# Editing a nanobody against a GntR family regulator

The starting design was a 119-residue nanobody modelled against a DNA-binding GntR family transcriptional regulator from Micrococcales. Nothing here was measured: all structures and outcomes are computed predictions.

Target sequence: MVSNDEVRPAGLTVDLTARVGDQVFRALRTAIVNGELPEGYRLRIRDLADELGTSVMPVREAIRRLEEIGLAEAVPYRGAVVKQLTGEELLNIYGVRRLLEVEAARAGVPHVDGATLEAAESEFTALELAITEQRAVDYLDRDEALLTLLYGASGNPVLVETITALWLRCRNYKIVGATQELTAGHPENLSLYQRQLLDAVASGDADAAGEVTAASIDAAIERIRTAFAG

Starting nanobody: EVQLVESGGGVVQPGGSLRLSCAASGSSIKFSVLAWYRQAPGKQRELVALIFIFNTTRSADSVKGRFTISRVNAKDTVYLQMNSLRPEDTALYYCYMNENVDPREPAYWGQGTLVTVSS

Predicted structure:
Amino acid sequence: MVSNDEVRPAGLTVDLTARVGDQVFRALRTAIVNGELPEGYRLRIRDLADELGTSVMPVREAIRRLEEIGLAEAVPYRGAVVKQLTGEELLNIYGVRRLLEVEAARAGVPHVDGATLEAAESEFTALELAITEQRAVDYLDRDEALLTLLYGASGNPVLVETITALWLRCRNYKIVGATQELTAGHPENLSLYQRQLLDAVASGDADAAGEVTAASIDAAIERIRTAFAG
Amino acid sequence: EVQLVESGGGVVQPGGSLRLSCAASGSSIKFSVLAWYRQAPGKQRELVALIFIFNTTRSADSVKGRFTISRVNAKDTVYLQMNSLRPEDTALYYCYMNENVDPREPAYWGQGTLVTVSS
């Protein structure tokens, strides 16, 4: 008779612990993406465990994973905090975003079919509603969904995944920027590039799609330079 | 398997109150974004209220000040307290749960509970 208490591959014993740790990691990532945990927020393990109704170990593991992907950082005498990007780090991220997103936009244009374009237009309509309702987080969600549809047509999931990871790293900065644009009384700037991108894609103009994407990111880069000039 | 079961719907006069409940099974709600949606006859489904993981809430303008979303994680239940009900609030109300904000991941929906506000 062979007993089930024989040593099993590590994967079998990890499933229960990994499930809670993965749930906590996704919860914390979602809270960062939704602006519940802003830059510099102190990730106090016991407080988070109490709020999530878990033990401290899955929270510690989740914070470690956030550090690995650049959403959290260890700060001496403060423990882990939600990553606060410097202007230099933002410019570095936006520089790489420019290279990748221009390519994704250009490469996607020949393969965007009617159904994909219709879905992207639907996201644009929801994006305009978010602007009207001054919902910065929803605006960013609609923008990223729209762009994911168009960049996905490139057929390169590694490219799309890499872009999405960069969006995640600068998400808190993007929330602040969108909020400022919505409150400054010039909301038309928030949908201009998306309208131009959709028009370029609808006309099959890959070069125009790339130029609109570059212009959008270059405008953001200039805002970063201005905000961090000192 | 995640299942969401709504209850608490019914018929109420204008100005009245109802409390909807949504019980989740198959997963804990403590790691999820939760919401109530509604669909009136002949209309598109619309968001009523959201509650995020750390209890930040967001509501549609049409229900602000009248409807309150809340959650009790220990019971795996999300609630919608509806006060000062109006005939235009008549709809089928759906519970929504998303363990990930990624639009490529599936969300879970309940079957709905009917709210009728009539004079």
């Amino acid at each position: 008779m062979v007993s089930n208490d024989e040593v099993r591959p590590a994967g079998l014993t990890v499933d229960l612990t990994a499930r809670v740790g993965d749930q906590v990691f996704r919860a914390l990532r979602t809270a960062i993406v939704n602006g519940e945990l802003p830059e510099g927020y102190r990730l106090r393990i016991r407080d988070l465990a109490d709020e999530l109704g878990t033990s401290v170990m899955p929270v510690r593991e989740a914070i470690r994973r956030l550090e690995e992907i650049g959403l959290a950082e260890a700060v001496p005498y403060r423990g882990a905090v939600v990553k606060q990007l410097t202007g230099e780090e933002l410019l570095n991220i936006y520089g790489v975003r420019r290279l990748l997103e221009v390519e994704a936009a250009r490469a996607g244009v020949p393969h965007v079919d009617g159904a994909t374009l219709e879905a992207a237009e639907s996201e644009f309509t929801a994006l305009e509603l978010a602007i009207t309702e001054q919902r910065a987080v929803d605006y960013l969600d609609r923008d990223e969904a729209l762009l994911t549809l168009l960049y996905g047509a490139s057929g390169n999931p590694v490219l799309v995944e890499t872009i999405t990871a960069l969006w995640l790293r600068c998400r808190n900065y993007k929330i602040v920027g969108a909020t400022q644009e919505l409150t400054a009384g010039h909301p038309e700037n928030l949908s201009l590039y998306q309208r131009q991108l959709l028009d370029a894609v609808a006309s099959g103009d890959a070069d125009a799609a790339g130029e609109v994407t570059a212009a959008s990111i270059d405008a953001a880069i200039e805002r970063i330079r201005t905000a961090f000039a000192g | 398997e995640v299942q969401l079961v709504e209850s608490g719907g019914g018929v109420v006069q204008p100005g009245g109150s109802l409390r909807l409940s949504c019980a989740a099974s198959g997963s804990s709600i403590k790691f999820s974004v939760l919401a109530w949606y509604r669909q009136a006859p002949g209309k598109q489904r619309e968001l009523v209220a959201l509650i995020f993981i750390f209890n930040t809430t967001r509501s549609a303008d049409s229900v602000k000040g009248r409807f309150t979303i809340s959650r009790v994680n220990a019971k795996d239940t999300v609630y919608l307290q509806m006060n000062s009900l109006r005939p235009e609030d008549t709809a089928l109300y759906y519970c929504y749960m998303n363990e990930n904000v990624d639009p490529r991941e599936p969300a879970y929906w309940g079957q709905g509970t009917l709210v009728t506000v009539s004079s």

Numbering runs sequentially along each chain, not by an antibody scheme.

The nanobody sat mainly on a helical patch of the target. In its first binding loop, CDR1, Phe31 lay against target Gln23, Val24, Ala27 and Leu52, while binder Lys30 hydrogen-bonded to the target backbone. In CDR2, Ile53 covered target Ala27 and Thr30, binder Phe54 nestled among several target leucines, and the loop backbone hydrogen-bonded to target Glu36. From CDR3, Val101 touched target Thr30. Each variant was compared with the reference, the best design up to that point.

## Variant 1

With glycine in place of binder Phe52, the complex was predicted to be more stable. The CDR2 phenylalanine had rested on target Asn34 and Glu36, whereas glycine only grazed Glu36. Lost contact alone does not explain a gain, but the ring may have crowded these polar residues and kept the loop from settling. This variant became the reference.

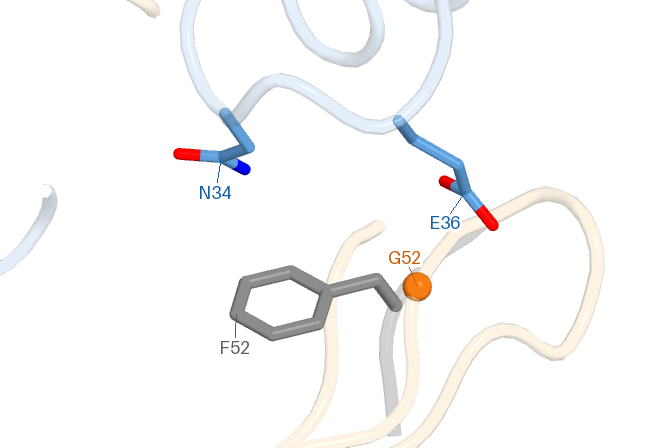
Glycine in place of binder Phe52, with the old side chain gray, the new residue orange, and target Asn34 and Glu36 blue. These views use one predicted model apiece and draw its polar contacts as dashes; only those that persist from model to model count as bonds in the text.

## Variant 2

Per the model, serine in place of binder Gly52 and histidine in place of Phe54 probably lowered affinity sharply. The variant could not be placed reliably. Phe54 had contacted target Leu28, Ala31, Leu37, Leu48 and Leu52, a hydrophobic pocket likely to suit the smaller, more polar histidine poorly. Serine may also have contributed, and neither edit was kept.

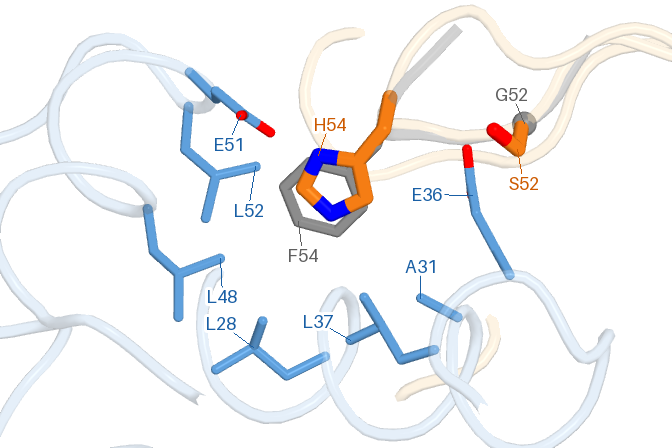
Serine in place of binder Gly52 and histidine in place of Phe54, laid onto the earlier pose beside target Leu28, Glu36, Leu37, Leu48 and Leu52.

## Variant 3

Arginine in place of binder Lys30, with lysine in place of Val101, improved predicted binding. The CDR3 valine had lain against target Arg29, Thr30 and Val33. Lysine instead hydrogen-bonded to target Asn34 and formed a salt bridge with target Asp141. In CDR1, arginine kept the hydrogen bond to the backbone of target Gly53 but lost the one to Leu52.

The new charge pair is a plausible source of the gain, although the edits were not tested separately. Both entered the reference.

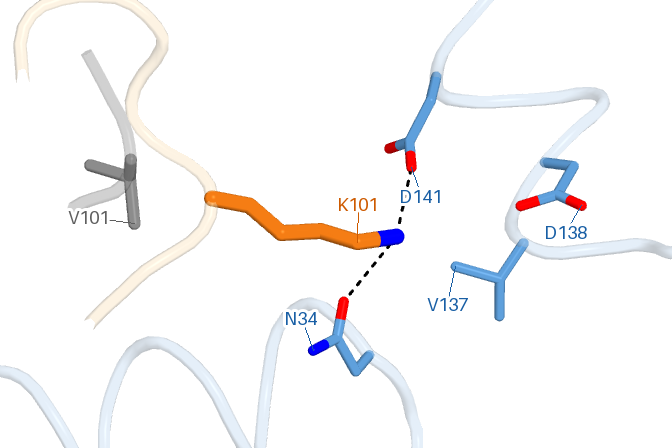
Lysine in place of binder Val101 near target Asn34 and Asp141, with the old binder laid onto the new pose.

## Variant 4

Proline in place of binder Phe31 and glycine in place of Arg58 gave a large loss in computed affinity. No trustworthy pose emerged. The edits removed both the CDR1 ring that covered target Val24, Ala27 and Leu52 and the CDR2 charge that paired with target Asp138. Either loss could have mattered, as could proline's restriction of the backbone. The reference was unchanged.

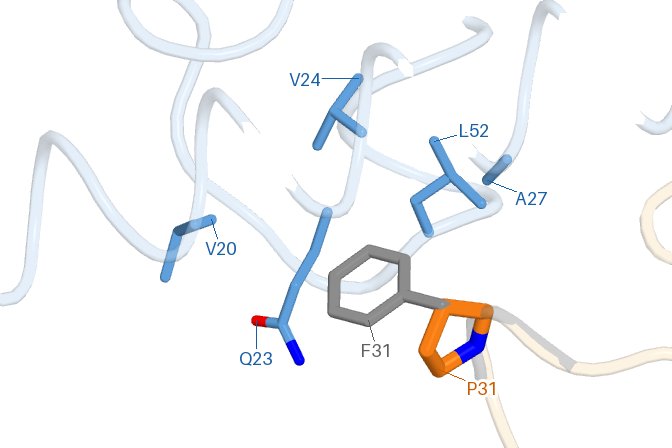
Proline in place of binder Phe31, laid onto the earlier pose beside target Gln23, Val24, Ala27 and Leu52.

## Variant 5

Owing to serine in place of binder Phe31, the modelled complex weakened greatly. This edit alone left the nanobody without a dependable placement. A small hydroxyl side chain presumably could not cover the largely nonpolar surface of target Val24, Ala27 and Leu52 as the ring had. Phenylalanine stayed.

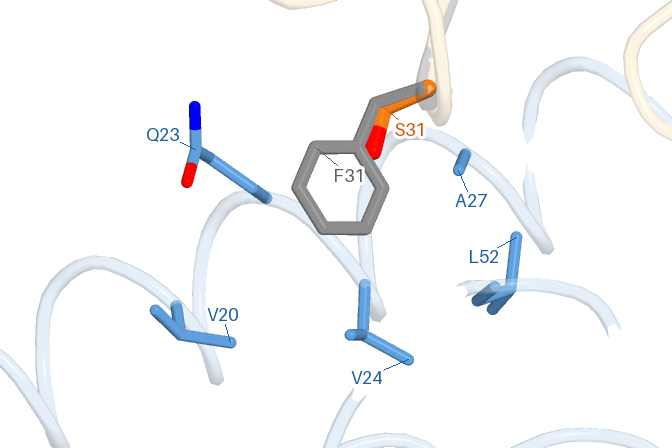
Serine in place of binder Phe31, laid onto the earlier pose beside target Gln23, Val24, Ala27 and Leu52.

## Variant 6

The variant with leucine in place of binder Phe31 and aspartate in place of Gly52, set against the reference, was predicted to be a far weaker binder. Its pose was uncertain. Leucine preserved hydrophobicity but lacked the ring's broad face, while aspartate put a negative charge at a position that had bordered target Glu36. Poorer packing, repulsion or both may have been responsible, and both edits were dropped.

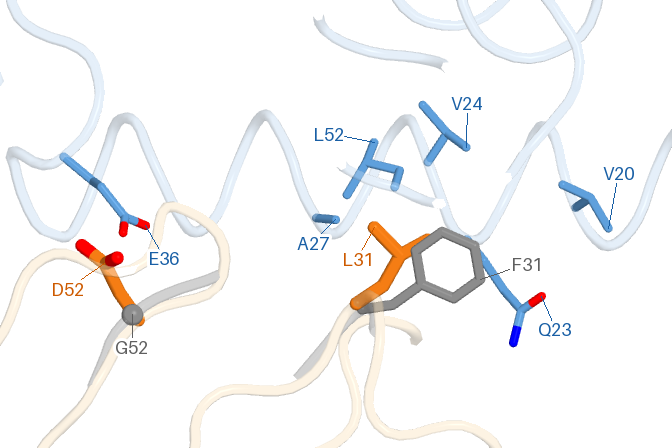
Leucine in place of binder Phe31 and aspartate in place of Gly52, laid onto the earlier pose near target Val24, Ala27, Glu36 and Leu52.

## Variant 7

Once the binder acquired threonine in place of Phe31 and lysine in place of Arg58, the complex was expected to be less stable. Threonine hydrogen-bonded to target Gln23 and still touched target Ala27 and Leu52, but no longer Val24. Lysine maintained the salt bridge with target Asp138.

Elsewhere, binder Arg30 traded its hydrogen bond for packing, and binder Lys101 lost its bridge to target Asp141. Threonine's new bond apparently did not make up for these losses. The reference stood.

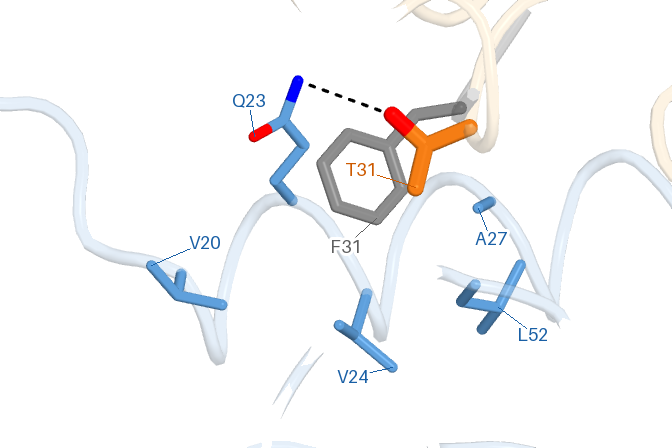
Threonine in place of binder Phe31, with target Gln23, Val24, Ala27 and Leu52.

## Variant 8

According to the model, isoleucine in place of binder Val33 and leucine in place of Asp102 probably boosted affinity greatly. In CDR1, valine had scarcely reached target Thr30 and Asn34, and isoleucine, one carbon larger, packed against both. In CDR3, aspartate had lacked a steady partner, whereas leucine lay against target Arg29, whose long side chain offers nonpolar surface as well as charge.

Binder Gln44, in the framework, gained contacts with target Ser122 and Thr125, and binder Arg58 gained a hydrogen bond to target Asn34. A few contacts lapsed, including binder Lys101's bond to that asparagine. Better filling of the interface seems a likely explanation, though neither edit can be credited alone. Both were carried forward.

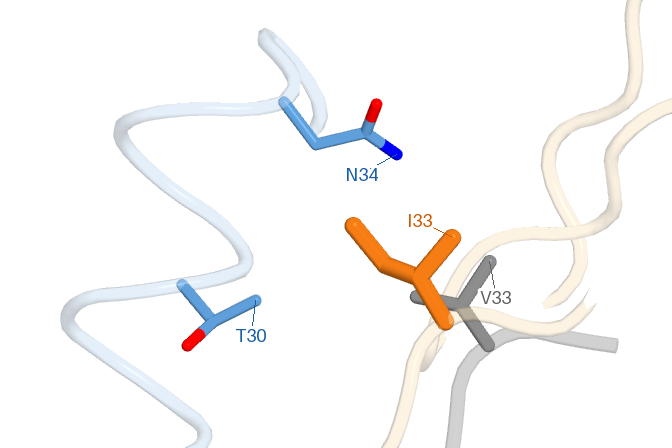
Isoleucine in place of binder Val33, with target Thr30 and Asn34.

## Variant 9

Phenylalanine in place of binder Gly52 severely weakened predicted binding. Glycine had only brushed target Asn34 and Glu36. The restored ring pressed on Asn34, but binder Ile33 lost its contact with that residue and binder Gln44 parted from target Ser122 and Thr125. Together with variant 1, this suggested that bulk here obstructed a closer fit elsewhere. Glycine was retained.

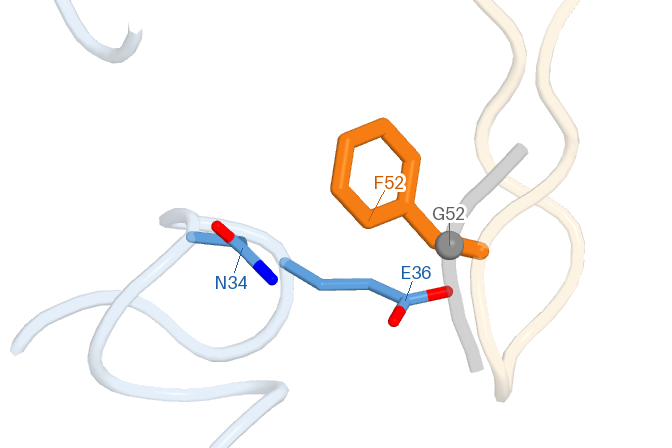
Phenylalanine in place of binder Gly52, with target Asn34 and Glu36.

## Variant 10

Glutamate in place of binder Arg30 and tyrosine in place of Asn100, assessed against the target, brought a large loss in predicted affinity. Arginine had hydrogen-bonded to the backbone of target Gly53, and the CDR3 asparagine had made hydrogen bonds with target Arg29 and Thr30. Both replacements made only glancing contact. The lost bonds probably mattered, but each edit's share was unresolved, and neither was kept.

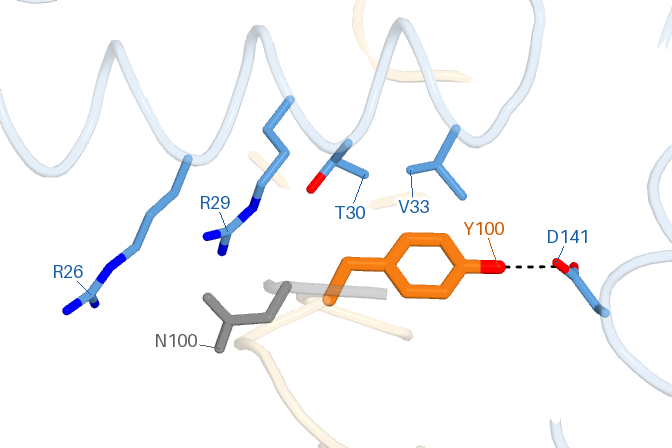
Tyrosine in place of binder Asn100, with target Arg26, Arg29, Thr30 and Val33.

## Variant 11

With phenylalanine in place of binder Ile53, the modelled complex weakened markedly. The new residue kept isoleucine's contacts with target Ala27, Thr30 and Glu36 and added target Ala31. However, the pose shifted: binder Phe31 left target Ala27, and binder Ile33 left target Thr30 and Asn34. The larger side chain seemed to gain contact at its neighbours' expense, so the reference's isoleucine, which stayed, appeared the better fit.

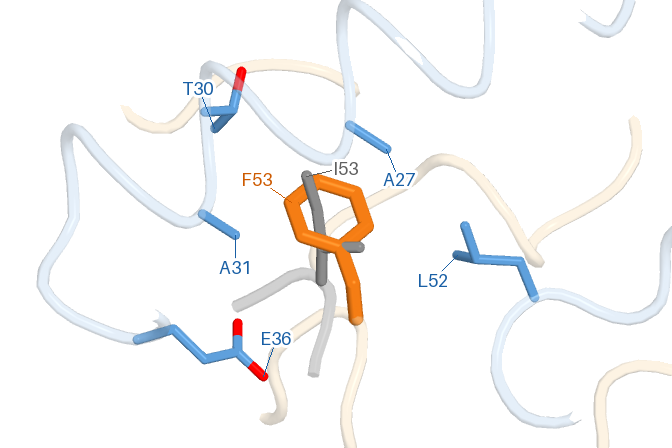
Phenylalanine in place of binder Ile53, with target Ala27, Thr30, Ala31 and Glu36.

## Variant 12

The variant carrying serine in place of binder Ile33 and histidine in place of Phe54 was computed to be a much weaker binder than the reference. It had no reliable pose. Both edits made packing residues more polar, one facing target Thr30 and Asn34 and the other in the leucine-rich pocket. As in variant 2, histidine's own effect was not isolated. Both edits were discarded.

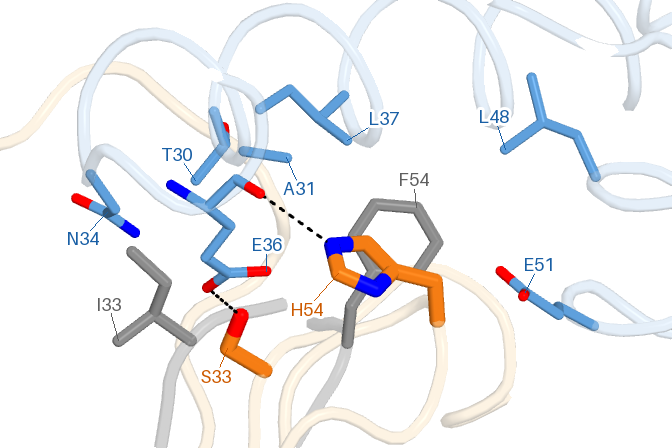
Serine in place of binder Ile33 and histidine in place of Phe54, with target Thr30, Asn34, Leu37 and Leu48.

## Variant 13

Given phenylalanine in place of binder Ile33, the complex was predicted to be far less stable. The ring still met target Thr30 and Asn34, but binder Arg58 lost its hydrogen bond to that asparagine, and binder Gln44 lost target Ser122 and Thr125. The site apparently had room for a branched aliphatic group, while a ring disturbed the wider fit. The reference kept isoleucine.

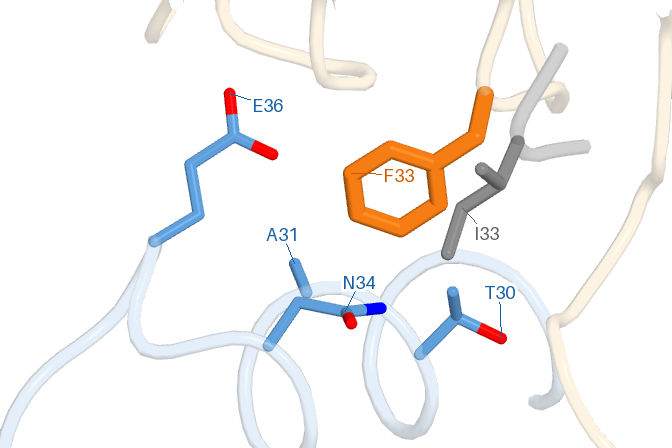
Phenylalanine in place of binder Ile33, with target Thr30, Ala31, Asn34 and Glu36.

## Variant 14

Per the model, valine in place of binder Thr56 and tyrosine in place of Arg104 probably left affinity about the same. In CDR2, valine preserved packing against target Glu36 without threonine's hydrogen bond. In CDR3, tyrosine touched target Thr164, whereas arginine had touched target Thr148. Binder Phe31 regained target Val24, and binder Pro103 lost target Trp167. Either these positions were tolerant or the effects cancelled. The reference was not replaced.

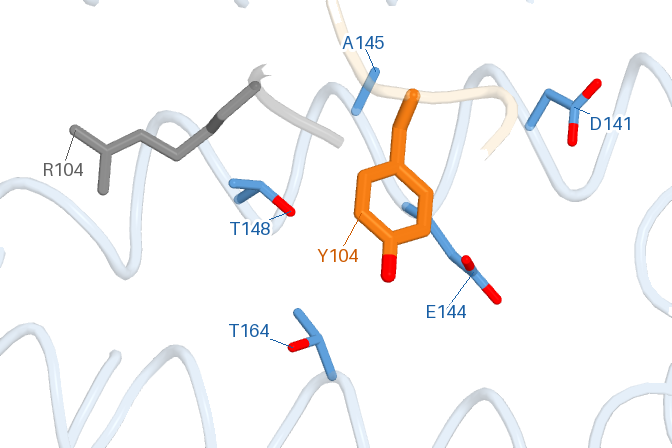
Tyrosine in place of binder Arg104 near target Thr148 and Thr164, with the old binder laid onto the new pose.

## Variant 15

Asparagine in place of binder Arg58, with serine in place of Lys101, greatly weakened predicted binding. The two long, positive side chains had formed salt bridges with target Asp138 and Asp141, respectively. Asparagine found no steady partner, serine only skimmed the surface, and the pose shifted. Short, neutral residues presumably lacked the reach and charge for this acidic patch. Neither edit was adopted.

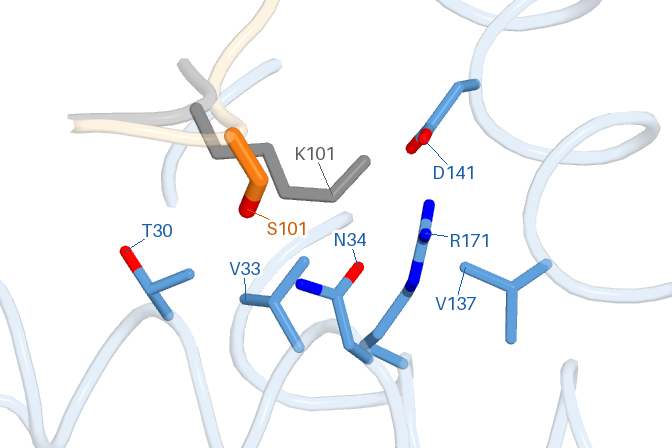
Serine in place of binder Lys101, with target Thr30, Val33, Asn34 and Asp141.

## Variant 16

Lysine in place of binder Arg58 produced a large loss in computed affinity. Arginine had hydrogen-bonded to target Asn34, lain against target Val137 and paired with target Asp138. Lysine merely grazed Val137, and framework contacts from binder Gln44 and Asp61 also disappeared.

Lysine had held the salt bridge in variant 7, in an earlier background, but here charge alone was insufficient. Arginine's longer side chain and broad guanidinium group probably let it engage several partners at once. It remained in the reference.

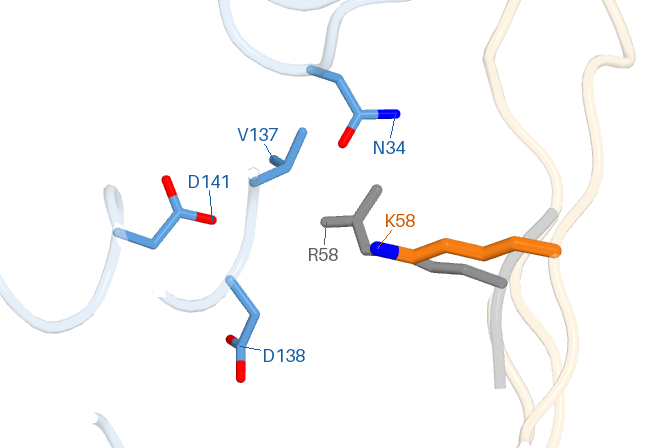
Lysine in place of binder Arg58, with target Asn34, Val137, Asp138 and Asp141.

## The resulting design

The best design overall was variant 8, predicted to bind far better than the start and with a confidently modelled interface. It carried arginine in place of Lys30, isoleucine in place of Val33, glycine in place of Phe52, lysine in place of Val101 and leucine in place of Asp102.

Final nanobody: EVQLVESGGGVVQPGGSLRLSCAASGSSIRFSILAWYRQAPGKQRELVALIGIFNTTRSADSVKGRFTISRVNAKDTVYLQMNSLRPEDTALYYCYMNENKLPREPAYWGQGTLVTVSS

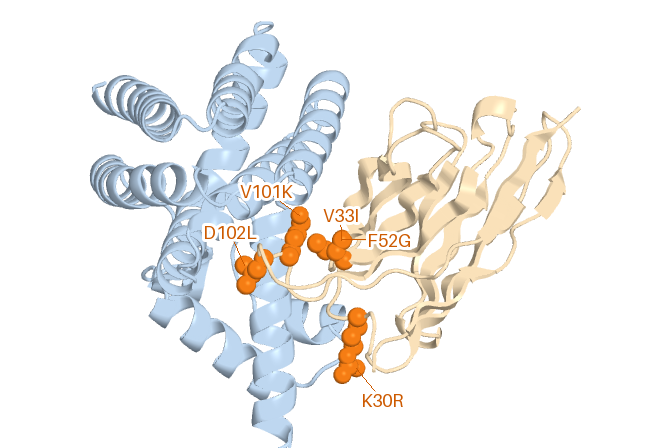
The whole final complex, with the target pale blue, the binder pale orange and side chains that differ from the start as orange spheres.

## What this target wants from a binder

The predictions favored phenylalanine at binder position 31, over target Ala27 and Leu52, and at position 54, in the leucine-rich pocket, although the latter was changed only in paired edits. Around these rings they favored close matching of size: isoleucine at binder positions 33 and 53, and glycine at 52.

Toward target Asp138 and Asp141, they favored long, positive side chains, specifically arginine at binder position 58 and, on paired evidence, lysine at 101. Paired edits also supported binder Leu102 against target Arg29, and the hydrogen bonds of binder Arg30 and Asn100. Binder positions 56 and 104 appeared more permissive.

The predictions disfavored small or polar replacements for the binder's two rings, short neutral residues opposite the acidic patch, and phenylalanine at binder positions 33, 52 or 53, where local packing came at the cost of contacts elsewhere.